# Mutating a nanobody against the UPF0235 protein FJR47_04130

The nanobody covers a surface of strands and loops on FJR47_04130, a UPF0235 protein from Sulfurimonas. Its CDR3 lies across a mixed acidic and hydrophobic patch near the N-terminus of the target chain, while CDR2 and part of the framework meet a strand from later in that chain.

Target sequence: MKARDLECIFYEWDRDVLVLNILGTPAAKRDVIGKVRGNQLKVSVKAQPEGGRATDYMVSFLAKEFGVSASNIEVVYGRESIHKQLRIKAPKKLPKVIEYK

Starting nanobody: QVQLQESGGGLVQAGDSLRLSCAASGRINSNYNMGWFRQAPGKEREFVAASGRDGIVRDSVKGRFTISRNNAKNTVYLQMNSLKPEDTAVYYCVAARKGYIFLAARSSKDYYWGQGTQVTVSS

Numbering is sequential along each chain. All structures and binding effects described here are computed, not measured. Every mutation is in the binder, and each variant is compared with the parent sequence, the best design up to that point.

## 1. D59Y+A104H

With D59Y+A104H, predicted affinity for the target falls sharply. In the parent, D59 of CDR2 pairs its backbone with target V76, rests against Y77 and hydrogen-bonds to the backbone of G78 and R79. A104 of CDR3 sits against target E12 and D14. The variant has no reliable docked structure, and either larger side chain could be responsible.

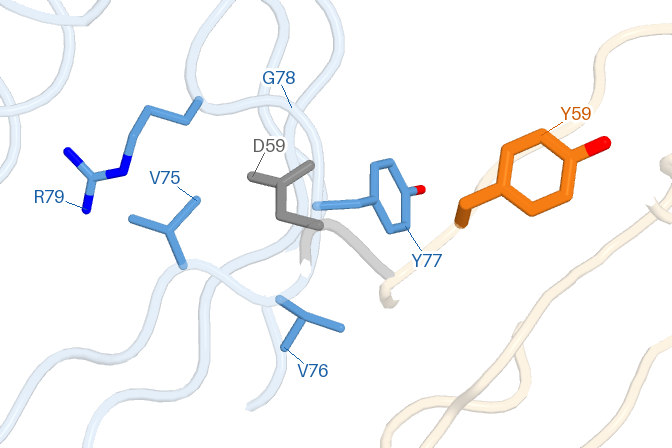
D59Y overlaid on the parent pose near target V75 to R79, with the old side chain gray, the new one orange and target residues blue. These views use one predicted model apiece and draw its polar contacts as dashes; the text follows the consensus of the predictions, so the two can differ.

## 2. R58M+D59Y+I101R+Y111N

For R58M+D59Y+I101R+Y111N, modelled binding deteriorates greatly, and the binder cannot be placed with confidence. Besides replacing D59, the variant removes the charge with which R58 pairs with target E74. It also alters I101, which lies against target N39, and Y111, which hydrogen-bonds to target E12. These effects cannot be separated.

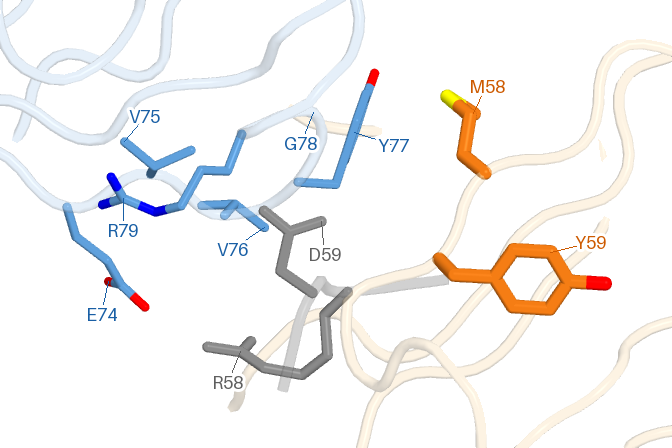
D59Y and R58M overlaid on the parent pose beside target E74 to R79.

## 3. D59T+F102T

D59T+F102T appears to impair predicted binding severely, again leaving the pose uncertain. F102 only grazes target Q85 in the parent, so suspicion falls on position 59. Threonine is small, which suggests that avoiding bulk is not enough: a carboxylate may be needed to accept hydrogen bonds from the target backbone.

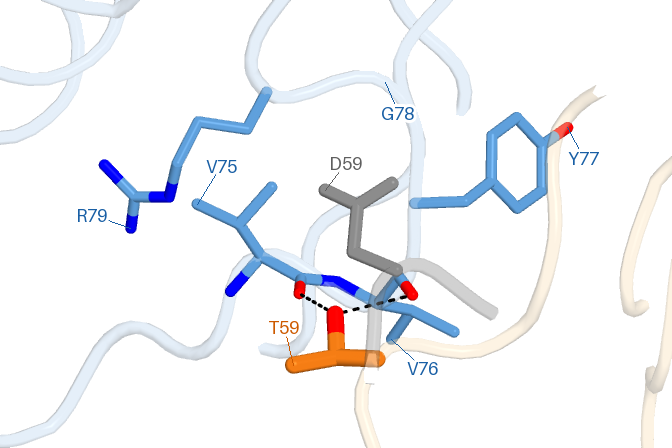
D59T beside target V75 to R79.

## 4. I101F+A105G

With I101F+A105G, computed affinity rises. I101 rests on target N39, whereas F101 lightly touches N21, N39 and Y77. The faint contact at position 105 moves from target D14 to E12. Elsewhere, binder R97 gains a salt bridge to target D5, and binder R106 settles against target D14.

Neither new residue makes a strong contact, so the benefit may come from a reseating of CDR3, which a flexible glycine could permit. Both mutations enter the parent sequence.

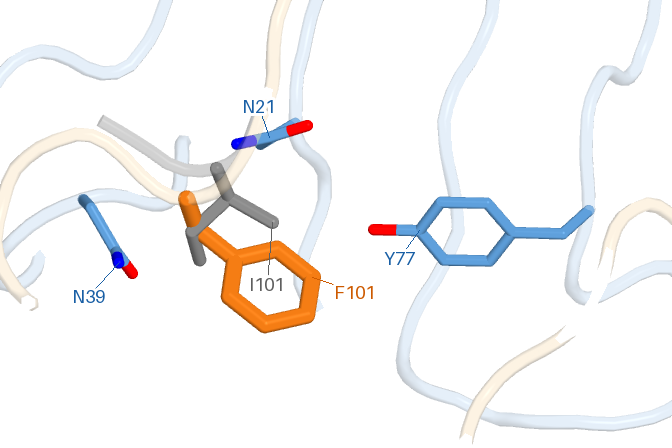
I101F among target N21, N39 and Y77.

## 5. Y100K+A104V

For Y100K+A104V, predicted binding deteriorates markedly. Y100 hydrogen-bonds to target E7 and lies against I9; K100 forms a salt bridge with E7 but gives up I9. V104 reaches target V19 but lacks the backbone hydrogen bond that A104 makes to target E12. The bridge from binder R97 to target D5 also goes. The new contacts evidently fail to repay these losses.

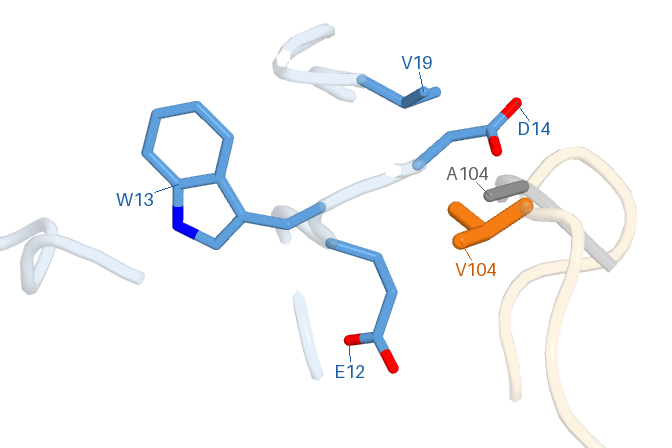
A104V beside target E12, W13, D14 and V19.

## 6. F101Y+L103I

F101Y+L103I appears to weaken modelled binding greatly. L103 nestles among target I9, F10, Y11, E12, V19 and N21, but I103 leaves this site and merely brushes Q85. Y101 rests on target N39, and binder R106 loses its hold on target D14. Isoleucine branches closer to the backbone than leucine, so shape may matter here as well as hydrophobicity, although F101Y could contribute.

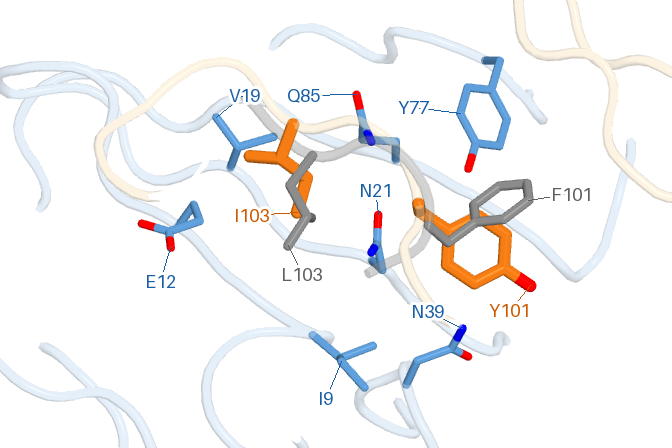
L103I and F101Y with target I9, E12, V19, N21, N39, Y77 and Q85.

## 7. D59E+L103M

With D59E+L103M, expected affinity falls. E59 retains the hydrogen bonds to target V76, G78 and R79, consistent with a role for the carboxylate. M103 keeps only target E12 and V19 from the leucine site, and neighbouring A104 no longer rests on target E12 and D14. Despite gains elsewhere, including a salt bridge from binder K62 to target E80, the looser CDR3 fit plausibly dominates.

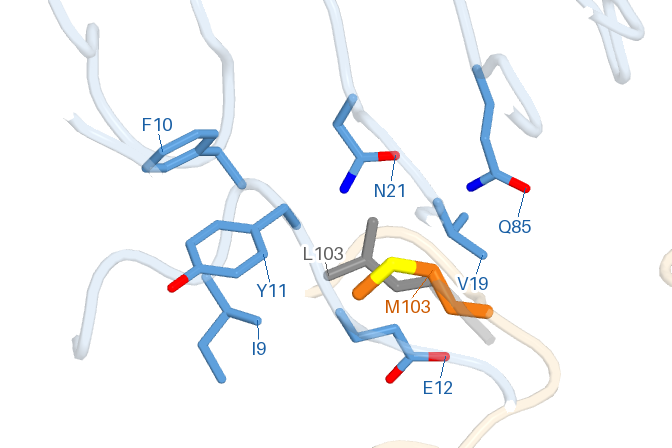
L103M beside target I9 to E12, V19, N21 and Q85.

## 8. F102Y+G105A

For F102Y+G105A, computed binding deteriorates. The backbone of F102 hydrogen-bonds to target Q85, which Y102 only skims. Restoring alanine at 105 removes the light touch on target E12. Binder R97 and Y100 gain contact with target L6, but R97 loses its bridge to target D5. Either small addition, a hydroxyl or a methyl group, may disturb how the loop sits.

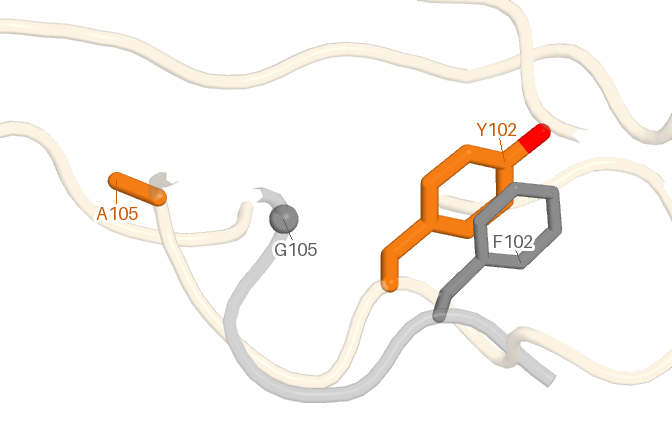
F102Y and G105A, with no target residue near enough to be drawn.

## 9. I56Y+Y100W

I56Y+Y100W appears to reduce predicted binding substantially. In CDR2, Y56 lies against target Y77 as isoleucine does. W100, however, abandons target E7 and I9 for a glancing contact with N39. The pose shifts, and binder R97 and R106 lose contacts with target D5 and D14, respectively. The indole ring may be too large to sit beside target I9.

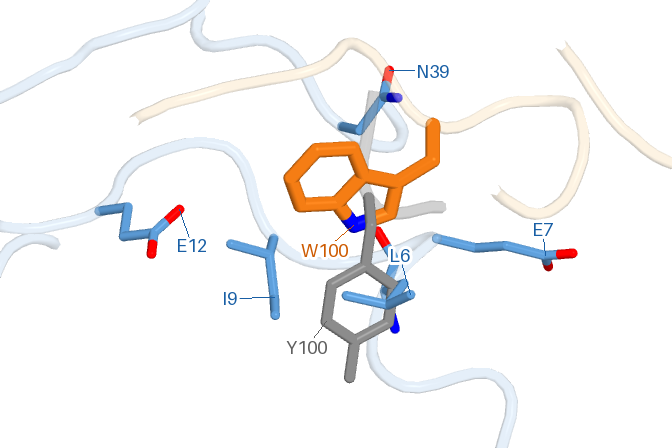
Y100W with target L6, E7, I9, E12 and N39.

## 10. D59N+F101L

With D59N+F101L, modelled affinity drops steeply, and no dependable pose emerges. Asparagine nearly matches aspartate in shape but is neutral, which would weaken hydrogen bonds accepted from the backbone of target G78 and R79. F101 makes only light contacts in the parent, so the lost charge is the likelier cause, though it is not tested alone.

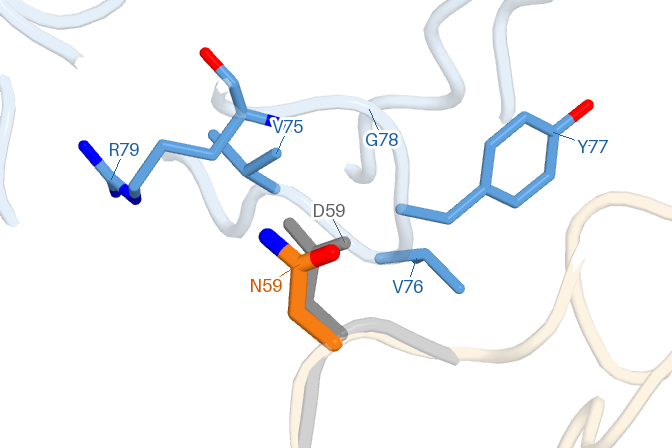
D59N overlaid on the parent pose beside target V75 to R79.

## 11. R97N+L103R+R106E+K109L

For R97N+L103R+R106E+K109L, predicted binding deteriorates severely, and the docking is unresolved. R97 and R106 form salt bridges with target D5 and D14 in the parent. The variant neutralizes the first arginine, reverses the charge of the second, and puts a charge into the largely hydrophobic site of L103. Any of these could be costly. K109 has no lasting contact to lose.

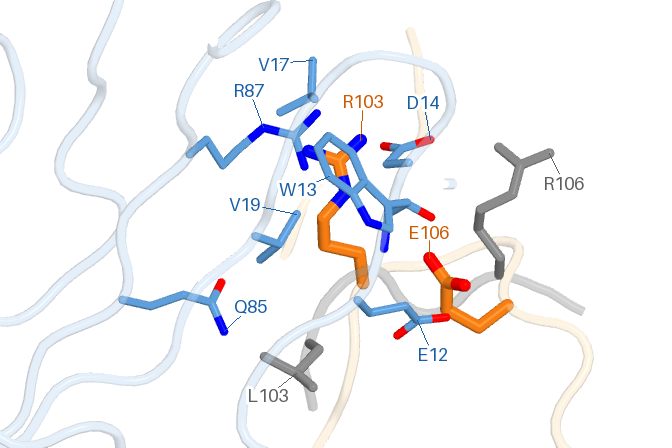
L103R and R106E overlaid on the parent pose near target E12 to D14, V17, V19, Q85 and R87.

## 12. Y100W+L103Y

Y100W+L103Y appears to impair computed binding greatly. W100 again leaves target E7 and I9 for N39. Y103 makes only marginal contact with target V19 and Q85, suggesting that the leucine site does not accommodate an aromatic ring. Neither position now holds target I9, and binder A104 also loses target D14.

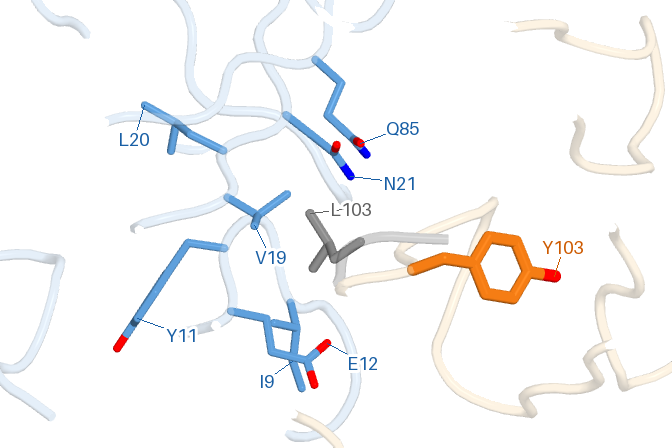
L103Y with target I9, Y11, E12, V19 to N21 and Q85.

## 13. I56T+G99V

With I56T+G99V, predicted affinity rises. T56 preserves the contact with target Y77. G99 pairs its backbone with target I9, while V99 instead rests against target L6. Giving this CDR3 position a small hydrophobic side chain may account for the gain, though the threonine could share the credit. Both mutations pass into the parent sequence.

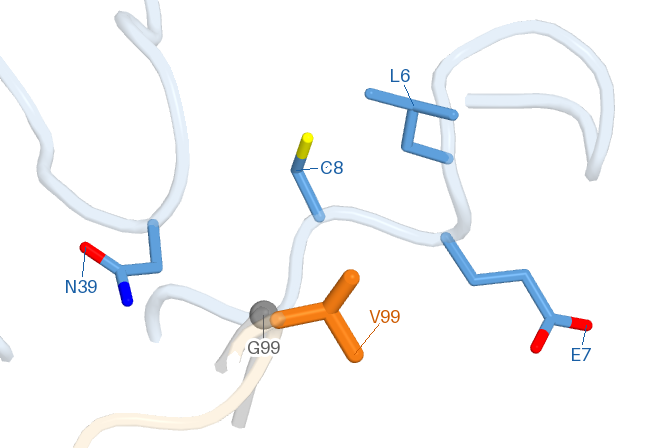
G99V near target L6, E7, C8 and N39.

## 14. V99T+F102P

For V99T+F102P, modelled binding deteriorates. T99 trades target L6 for E7 and C8, hydrogen-bonding to the E7 backbone. P102 keeps the backbone bond to target Q85 and adds contact with Y77. However, hydrogen bonds from binder R53 to target N39 and from binder F101 to target N21 disappear. A more polar residue at 99 or a stiffer backbone at 102 could lie behind the decline.

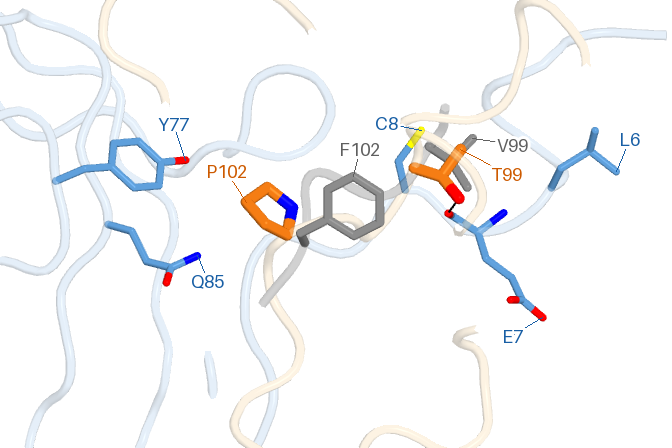
V99T and F102P with target L6, E7, C8, Y77 and Q85.

## 15. N31D+V57I+Y100A+D110N

N31D+V57I+Y100A+D110N appears to improve predicted binding. Position 31, in CDR1, makes no persistent contact before or after, and I57 grazes target Y77 as valine does. A100 keeps the contact with target I9 without a ring, and N110 now brushes I9 too.

Binder V99 gains target C8 and pairs its backbone with I9, although binder F101 loses target Y77. A smaller residue at 100 may let the loop approach more closely, but no mutation is isolated. All four join the parent sequence.

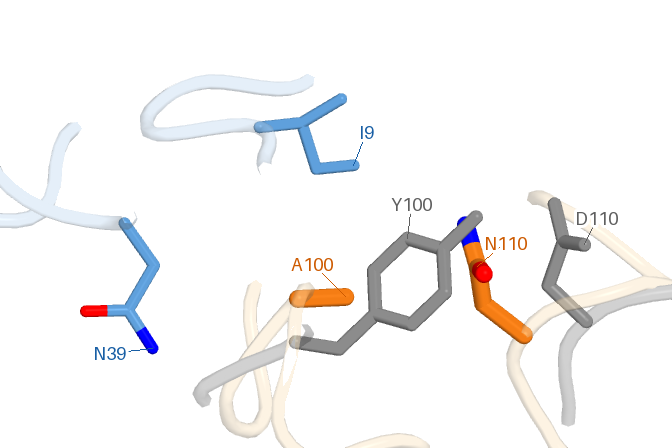
Y100A and D110N with target I9 and N39.

## 16. I57F+A100W

With I57F+A100W, expected affinity falls sharply. F57 remains at the fringe of target Y77, while W100 gives up target I9 and scarcely reaches N39. Binder R97 loses a salt bridge to target E7, and binder K98 a backbone hydrogen bond to target N39. Tryptophan has now left I9 alongside three different partner mutations, strengthening the inference that it does not fit.

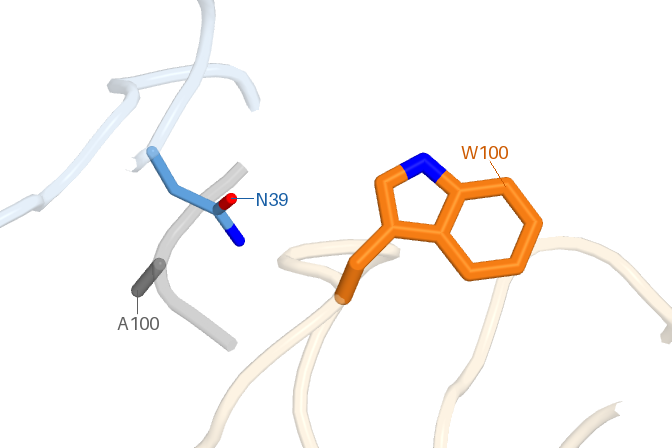
A100W near target N39, with the parent binder overlaid on the variant's pose.

## 17. D59Y+V99L

For D59Y+V99L, computed binding deteriorates greatly, and the binder finds no well-defined placement. In the parent, V99 fits against target R4, E7 and C8 and pairs its backbone with I9. Leucine might crowd this spot, but every variant carrying D59Y has an uncertain pose, so little can be concluded about V99L.

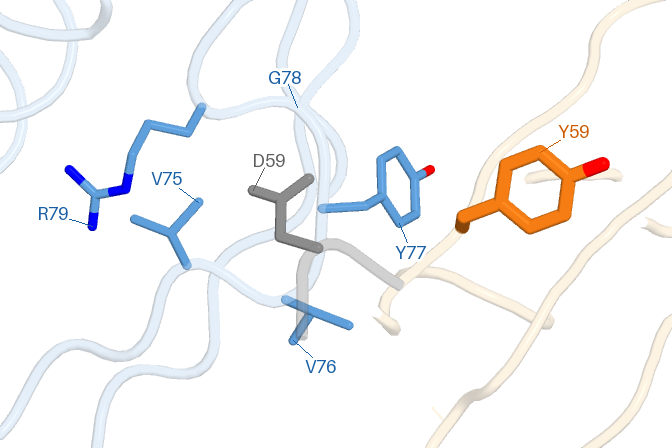
D59Y overlaid on the parent pose next to target V75 to R79.

## What this target wants from a binder

The best design is variant 15, which carries N31D+I56T+V57I+G99V+Y100A+I101F+A105G+D110N. It is predicted to bind far better than the starting nanobody, with a confidently modelled interface.

Final sequence: QVQLQESGGGLVQAGDSLRLSCAASGRINSDYNMGWFRQAPGKEREFVAASGRDGTIRDSVKGRFTISRNNAKNTVYLQMNSLKPEDTAVYYCVAARKVAFFLAGRSSKNYYWGQGTQVTVSS

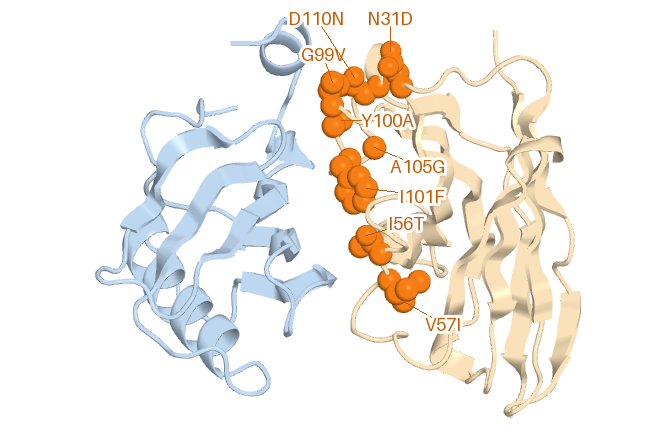
The final complex, with the target pale blue, the binder pale orange and side chains that differ from the start shown as orange spheres.

The predictions favor two anchors, though both are inferred from combined mutations. One is aspartate at binder position 59, against the backbone of target V76 to R79, flanked by binder F47 and T56 on target Y77 and by binder R58 paired with target E74. Only glutamate also preserves this arrangement, and it does so in a variant predicted to bind less well. The other is leucine at 103, set among target I9 to E12 and V19 to N21.

Around that leucine, the models favor a CDR3 that lies close and bonds largely through its backbone. Valine at 99 and alanine at 100 fit by target I9, and the phenylalanines at 101 and 102 make backbone hydrogen bonds to target N21 and Q85. Alanine at 104 and glycine at 105 begin a stretch, running to S107, whose backbone binds target E12, as does binder Y111. Arginines at 97 and 106 complement the acidic target E7 and D14.

The predictions argue against a neutral residue at 59, any tested replacement for leucine at 103, tryptophan or lysine at 100, and larger side chains at 104 and 105.